Scientist: The target is a Legionella metal-binding protein: MKICLKTLAKEANAQSFAIRLDHRLPPHVDGVCQLVCDIQVEERNDYYLLSLQARGDVRIICQRCLTAFPFLYENQTQIAICSQDEIAERLMEQYECIVLPGSQVDLTEILIDDLYLFTPEKHENLEDCDVETRSFIHEENEMHS

The starting design is a 68-residue minibinder: MRVTVFKRGGRWKAKVYIPGSGRVQYYSRLVRRLLQKLRGYRDEEALRAALLSQVVRFVRERYAEELQ

Predicted starting complex, target first:
């Protein structure tokens, strides 16, 4: 789904989109992913600031036990959309940055990146894995993000 | 594709260009997550090389269709 940053920057309130993601998803995300996205765009002097809130139920294939489990996905992201590398290099201490020509961005690409970054690859607790898997794997303290 | 890993303001970053996409992505949060998995490195150059390897792996997986 492509969105026009110039058009959205004229809106006073966040705009809501329902989006269906069905390909190029992380390997640990099972099946079709349906998200509701609230988007607000602010035009700055030489970049657009995209504020994105995305939420939905996501099925995760645990990479430890291979059993699927539901995950309530909720994420908030700010991205600076820039026309030139030099602008992004000024802003990258504050924001994630994308450099692209024009004022259109593909919302699907942003959401897929966020799914890679902000979904678990396995059950948070080993006890939620199946019994056979737990019996063969000694629990170690998982390193946190 | 081109991937560069570097420090800016004391923090590790990655710059990623995917041919055919017309897009350059500057990653901070990906690199921060990868650093959690790479604890124990004491040599900064070894850490940078390991980060580069992990970012390249992410890019190849994420953008497999664009790279084929």
């Amino acid at each position: 789904m492509k969105i026009c940053l110039k058009t959205l920057a004229k809106e006073a309130n966040a705009q809501s989109f329902a989006i269906r993601l069905d390909h190029r998803l992380p390997p640990h995300v099972d099946g079709v992913c349906q998200l509701v996205c609230d988007i607000q765009v602010e035009e700055r002097n030489d970049y657009y600031l995209l504020s994105l809130q995305a939420r939905g139920d996501v099925r995760i294939i645990c990479q430890r036990c291979l059993t699927a489990f539901p995950f309530l996905y909720e994420n908030q992201t700010q991205i600076a959309i820039c026309s030139q590398d030099e602008i992004a290099e000024r802003l990258m201490e504050q924001y994630e940055c994308i450099v692209l020509p024009g004022s259109q961005v593909d919302l699907t690409e942003i959401l897929i990146d966020d799914l890679y970054l902000f979904t678990p690859e396995k059950h948070e607790n080993l006890e939620d894995c199946d019994v056979e898997t737990r019996s063969f794997i000694h629990e170690e303290n998982e390193m946190h993000s | 594709m081109r991937v560069t890993v570097f420090k800016r303001g004391g923090r590790w970053k990655a710059k990623v260009y995917i041919p055919g996409s017309g897009r350059v992505q500057y990653y901070s949060r990906l690199v921060r997550r990868l650093l959690q998995k790479l604890r124990g490195y004491r040599d900064e150059e070894a850490l940078r090389a390991a980060l580069l390897s992990q970012v390249v792996r992410f890019v190849r997986e994420r953008y497999a269709e664009e790279l084929q």

How does it sit?

Colleague: All structures and binding effects here are computed, not measured. The binder's third strand pairs with target C97 and V99. Its first helix meets target E96, L117 and F118, and its second lies against target E109, D113 and Y116.

Scientist: Binder K15 salt-bridges target D85, and S28's backbone hydrogen-bonds to target E96. Would K15I/S28T bind weaker or stronger than the start, our reference?

Colleague: Weaker, by prediction. T28 keeps the backbone bond, but I15 loses the salt bridge, the likelier cost.

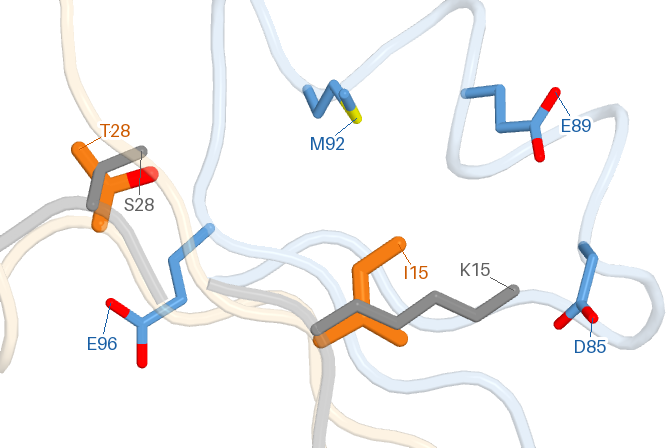
K15I/S28T near target D85 and E96, with old side chains gray, new ones orange and target residues blue. Dashes in these pictures mark polar contacts in a single prediction; some don't hold up in repeat predictions, and the text doesn't count them.

Scientist: Binder L30 touches target L117, and E66 pairs with target R24. Rate L30E/E66D for affinity.

Colleague: Strongly negative, as modelled. Both contacts persist, but a carboxylate probably suits the target's leucine poorly.

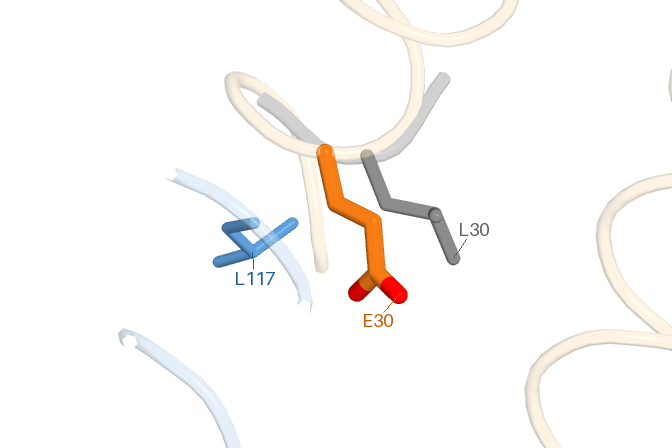
L30E beside target L117.

Scientist: Binder Y26, on strand three, nestles among target A88, E89, M92 and V99; R29 salt-bridges target E96 and D114. Does Y26N/R29V leave binding unchanged?

Colleague: No, predicted binding falls sharply. No reliable arrangement emerges, though losing the ring's broad packing is a plausible cause.

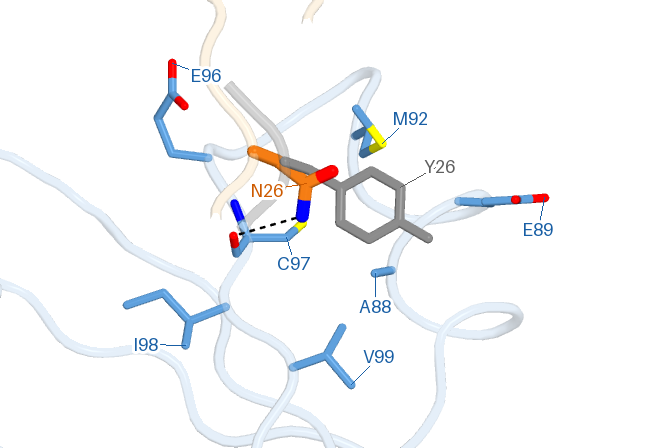
Y26N among target A88, E89, M92 and V99.

Scientist: Binder F6 touches target M92, R39 has no steady partner, and Y63 grazes target R24 and E109. How does F6Y/R39H/Y63K alter recognition?

Colleague: Predicted recognition worsens greatly. Y6 trades packing for a hydrogen bond to target E89, and K63 pairs with target E109 but approaches target R24. Lost packing or charge repulsion could be responsible.

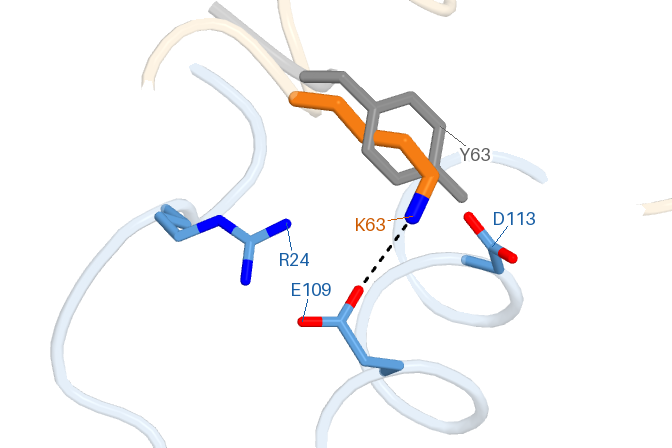
Y63K near target R24, E109 and D113.

Scientist: In helix one, binder S28 and R29 hold target E96, while Q36 has no steady contact. Keep or cut S28L/R29S/Q36E?

Colleague: Indifferent; computed binding is flat, so the reference stays. L28 rests against target Y95 and E96, perhaps offsetting the lost salt bridges. S29 still meets target E96 and F118.

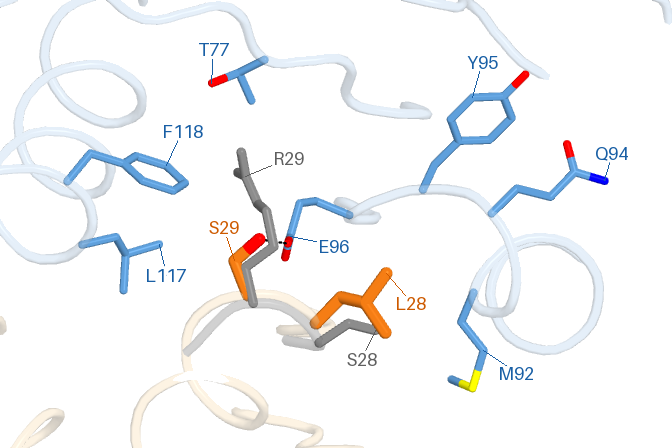
S28L/R29S near target Y95, E96 and F118.

Scientist: Binder F58 and R62 lean on target Y116, and R62 salt-bridges target E109 and D113. True or false: F58H/R62Q outperforms the reference.

Colleague: False; it is predicted to underperform badly, with no dependable placement. Removing both a hydrophobic ring and a charge may unseat helix two.

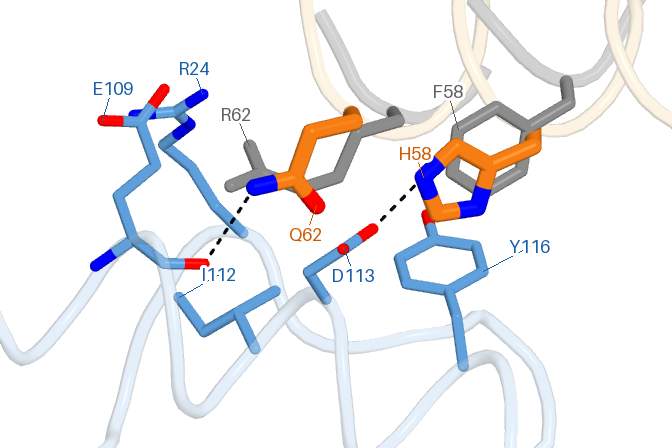
F58H/R62Q near target E109, D113 and Y116.

Scientist: Binder G22 grazes target P101, and V24 pairs backbones with target V99. Is G22F/V24W weaker or stronger?

Colleague: Weaker is the prediction. W24 keeps the pairing and F22 hardly engages, so the bulk apparently buys nothing. Binder Y26 also loses packing against target E89.

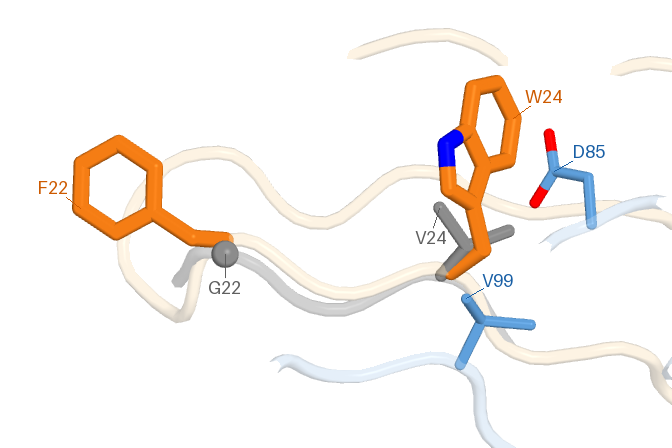
G22F/V24W near target D85 and V99.

Scientist: Binder Q25 touches target I98, and R62 bridges target E109 and D113. Is Q25M/R62T positive, negative or null?

Colleague: Strongly negative for predicted affinity. M25 preserves its contact, while T62 scarcely reaches the target, which points to the lost salt bridges and packing.

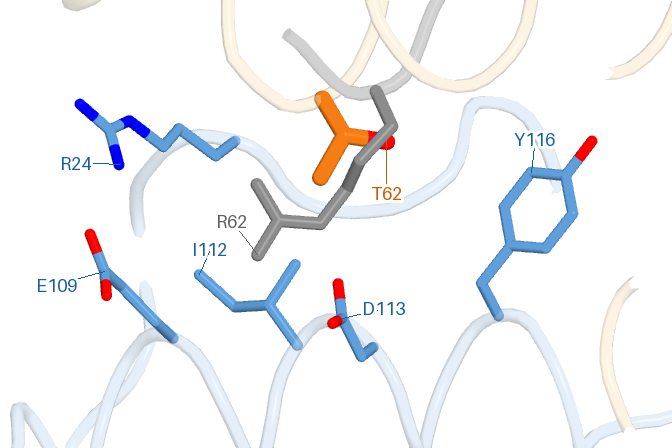
R62T near target E109, I112, D113 and Y116.

Scientist: Binder R23 and Q25 both touch target I98. Does R23Q/Q25V leave binding unchanged?

Colleague: No, modelled binding goes down. Both contacts survive, so they explain little; removing positive charge near an acidic surface might matter.

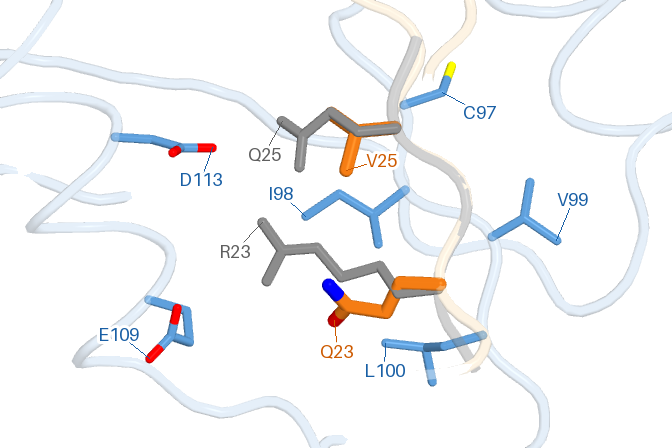
R23Q/Q25V around target I98, E109 and D113.

Scientist: Binder K13 hydrogen-bonds to target M92's backbone, and Q25 lies on target I98. How does K13H/Q25K affect recognition?

Colleague: Predicted recognition improves, making this the reference. H13 rests against target M92 and E93, while K25 keeps its packing and salt-bridges target D113. Lysine's hydrocarbon stem and charged tip suit that pair of neighbours, though either mutation could contribute.

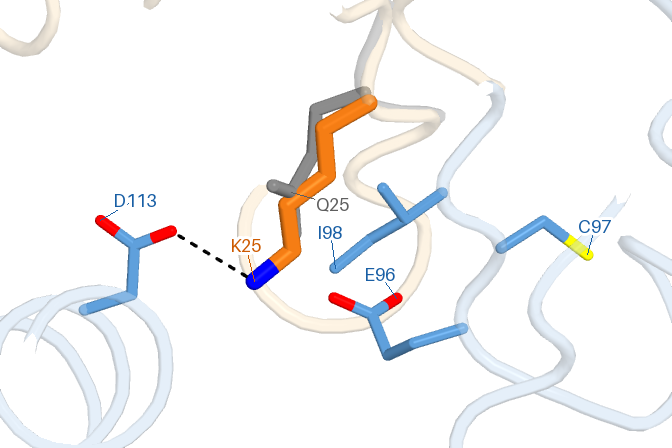
Q25K beside target I98 and D113.

Scientist: Binder K25 and R62 now share target D113, and E61 touches target P27 and Y116. Your call on K25H/E61I/R62K?

Colleague: Cut; expected binding worsens greatly. I61 keeps target Y116, but H25 loses its salt bridge and K62 bridges only target D113. Reduced charge pairing probably hurts.

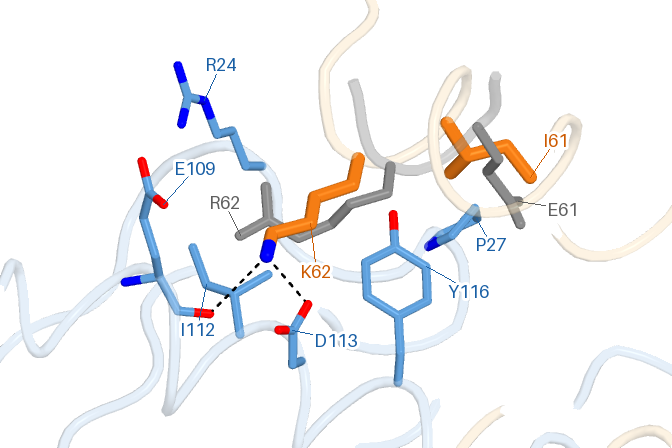
E61I/R62K near target P27, E109, D113 and Y116.

Scientist: Binder V24 lies on target V99, and S28 hydrogen-bonds to target M92 and E96. True or false: V24I/S28K beats the reference.

Colleague: True, by prediction, and it becomes the reference. I24 keeps the strand pairing, while K28 bonds to target E93's backbone and stretches along target Q94, Y95 and E96. That added coverage may help.

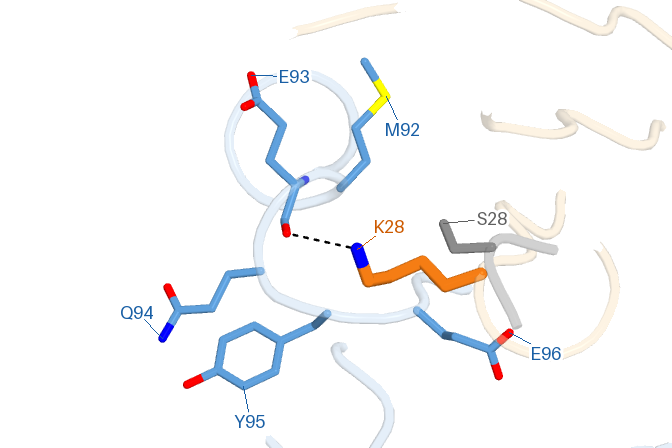
S28K along target E93, Q94, Y95 and E96.

Scientist: In the binder's loops, G9 grazes target E93 and Y27 hydrogen-bonds to target D113. Would G9S/Y27F bind weaker or stronger?

Colleague: Weaker, as computed. S9 gains a bond to target E93, but F27 loses target D113, suggesting that the tyrosine hydroxyl matters.

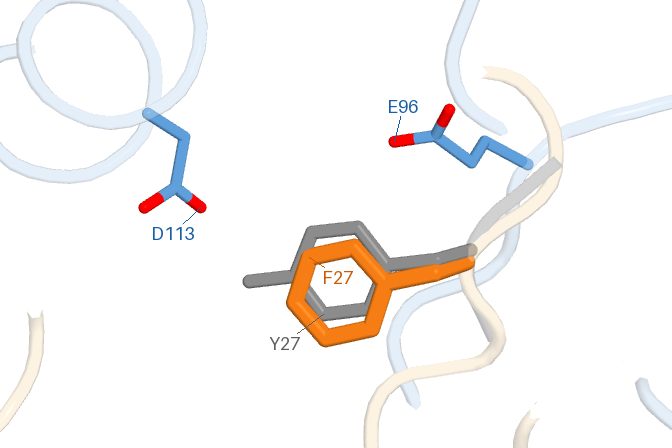
Y27F near target E96 and D113.

Scientist: Binder R8 salt-bridges target E89, and F58 meets target Y116. How do you rate R8K/F58A?

Colleague: Strongly negative in the prediction. K8 keeps its packing without the salt bridge, and A58 has no steady contact. Losing the ring probably leaves a gap, although both changes may count.

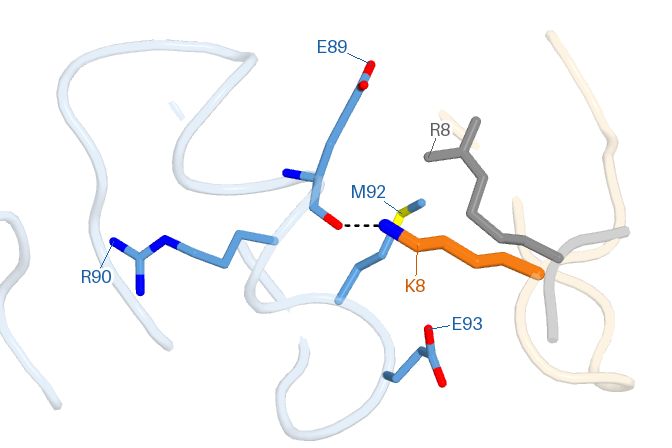
R8K near target E89, M92 and E93.

Scientist: Binder K15 pairs with target D85, and F58 rests on target Y116. Is binding unchanged with K15Y/F58Y?

Colleague: No, predicted binding drops steeply. Y58 adds a hydrogen bond to target D113, but Y15 only brushes target D85, and binder R8 and Y26 lose bonds to target E89. Disruption around that acidic patch may dominate.

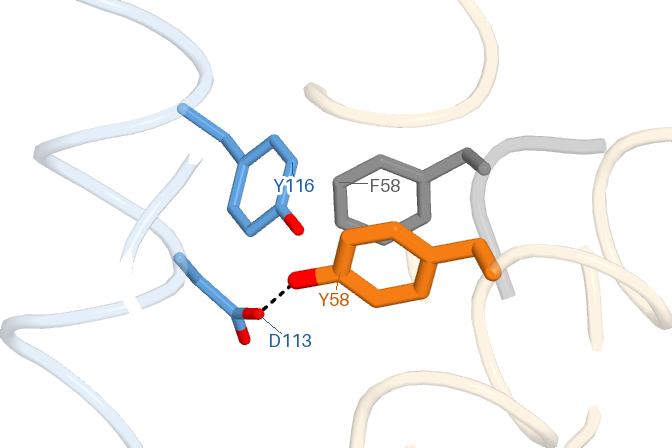
F58Y beside target D113 and Y116.

Scientist: Binder R29 salt-bridges target E96 and D114, R33 holds target L117, and E61 touches target P27 and Y116. What does R29A/R33I/E61R do to recognition?

Colleague: Modelled recognition improves, and this becomes the reference. A29 loses the salt bridges but keeps its backbone bond and touches target F118. I33 meets target L117, and R61 salt-bridges target E121. Nonpolar side chains plausibly suit that hydrophobic patch, and the new charge pair may help.

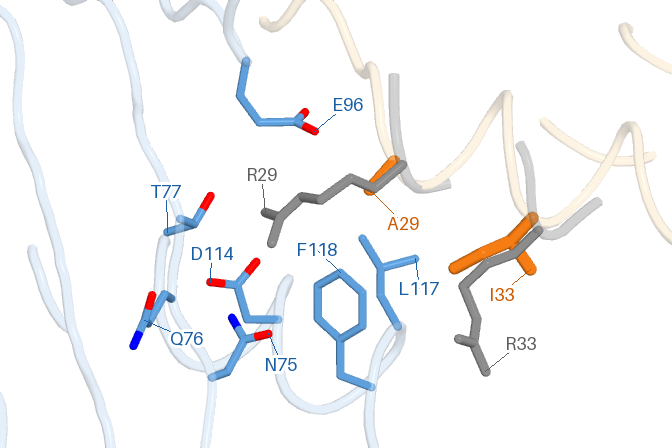
R29A/R33I near target E96, L117 and F118.

Scientist: Binder K28 runs along target E93 through E96, A46 lacks a partner, and Y63 skims target E109 and D113. Keep or cut K28R/A46E/Y63F?

Colleague: Indifferent; predicted binding is level, so the reference stands. R28 covers the same stretch, while E46 and F63 contribute little contact, which probably explains the tie.

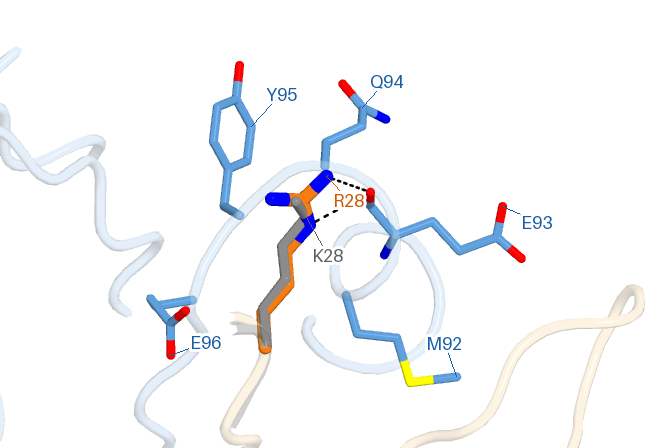
K28R along target E93 through E96.

Scientist: Binder R23 touches target L100, K28 covers that same stretch, and A46 remains unengaged. True or false: R23L/K28S/A46L outperforms the reference.

Colleague: False; it is expected to underperform. S28 regains its bond to target M92 but gives up the packing, and L23 loses target L100. Either loss could explain it.

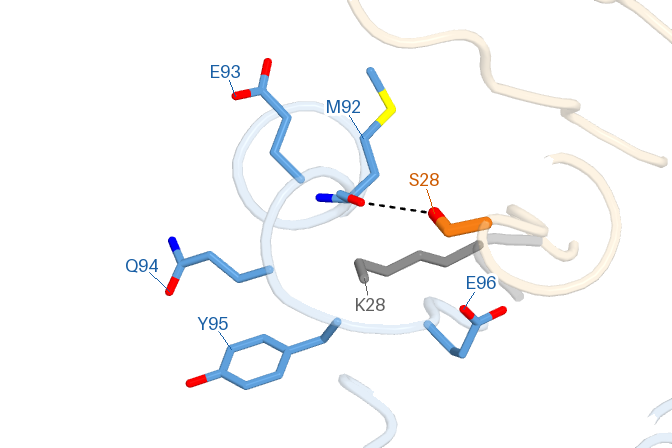
K28S near target M92, Y95 and E96.

Scientist: Binder L30 meets target L117, R32 grazes target F118, and E65 touches target R24. Would L30F/R32W/E65N be weaker or stronger?

Colleague: Much weaker, by prediction. F30 still meets target L117, W32 has no steady contact, and N65 hardly reaches target R24. Binder Y27 and K28 lose some packing, so the added bulk may shift helix one.

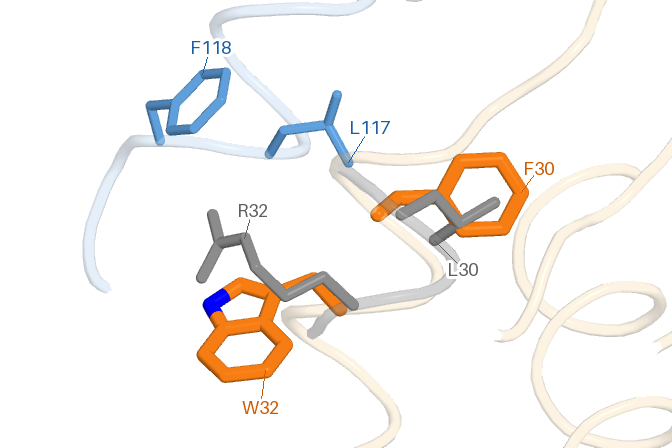
L30F/R32W near target L117 and F118.

Scientist: Which design is best overall?

Colleague: The one carrying K13H/V24I/Q25K/S28K/R29A/R33I/E61R, predicted to bind far better than the start, with a confidently modelled interface: MRVTVFKRGGRWHAKVYIPGSGRIKYYKALVRILLQKLRGYRDEEALRAALLSQVVRFVRRRYAEELQ

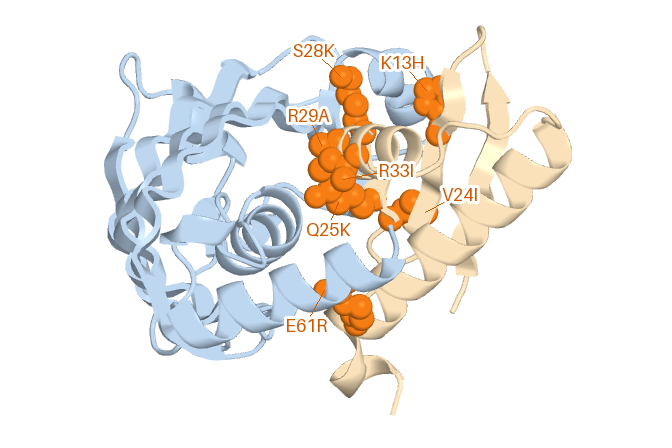
The final complex, with the target pale blue, the binder pale orange and mutated side chains as orange spheres.

Scientist: What does this target want from a binder?

Colleague: The predictions favor a strand paired with target C97 and V99, with valine or isoleucine at binder position 24 and tyrosine at 26. Around it, they favor positive side chains facing the target's acids: binder R8 at target E89, K15 at D85, K25 at D113, R61 at E121, and R62 between E109 and D113. Every design replacing R62 fares far worse, even with lysine.

They also favor binder Y27's hydroxyl, a long side chain at 28, aliphatic residues at 29, 30 and 33 against target L117 and F118, and phenylalanines at 6 and 58 against target M92 and Y116. Because the mutations come in groups, these individual assignments are inferences. On that basis, avoid charge or a ring at binder position 30, extra bulk at 22 and 24, and trading the anchoring salt bridges or aromatic packing for an isolated hydrogen bond.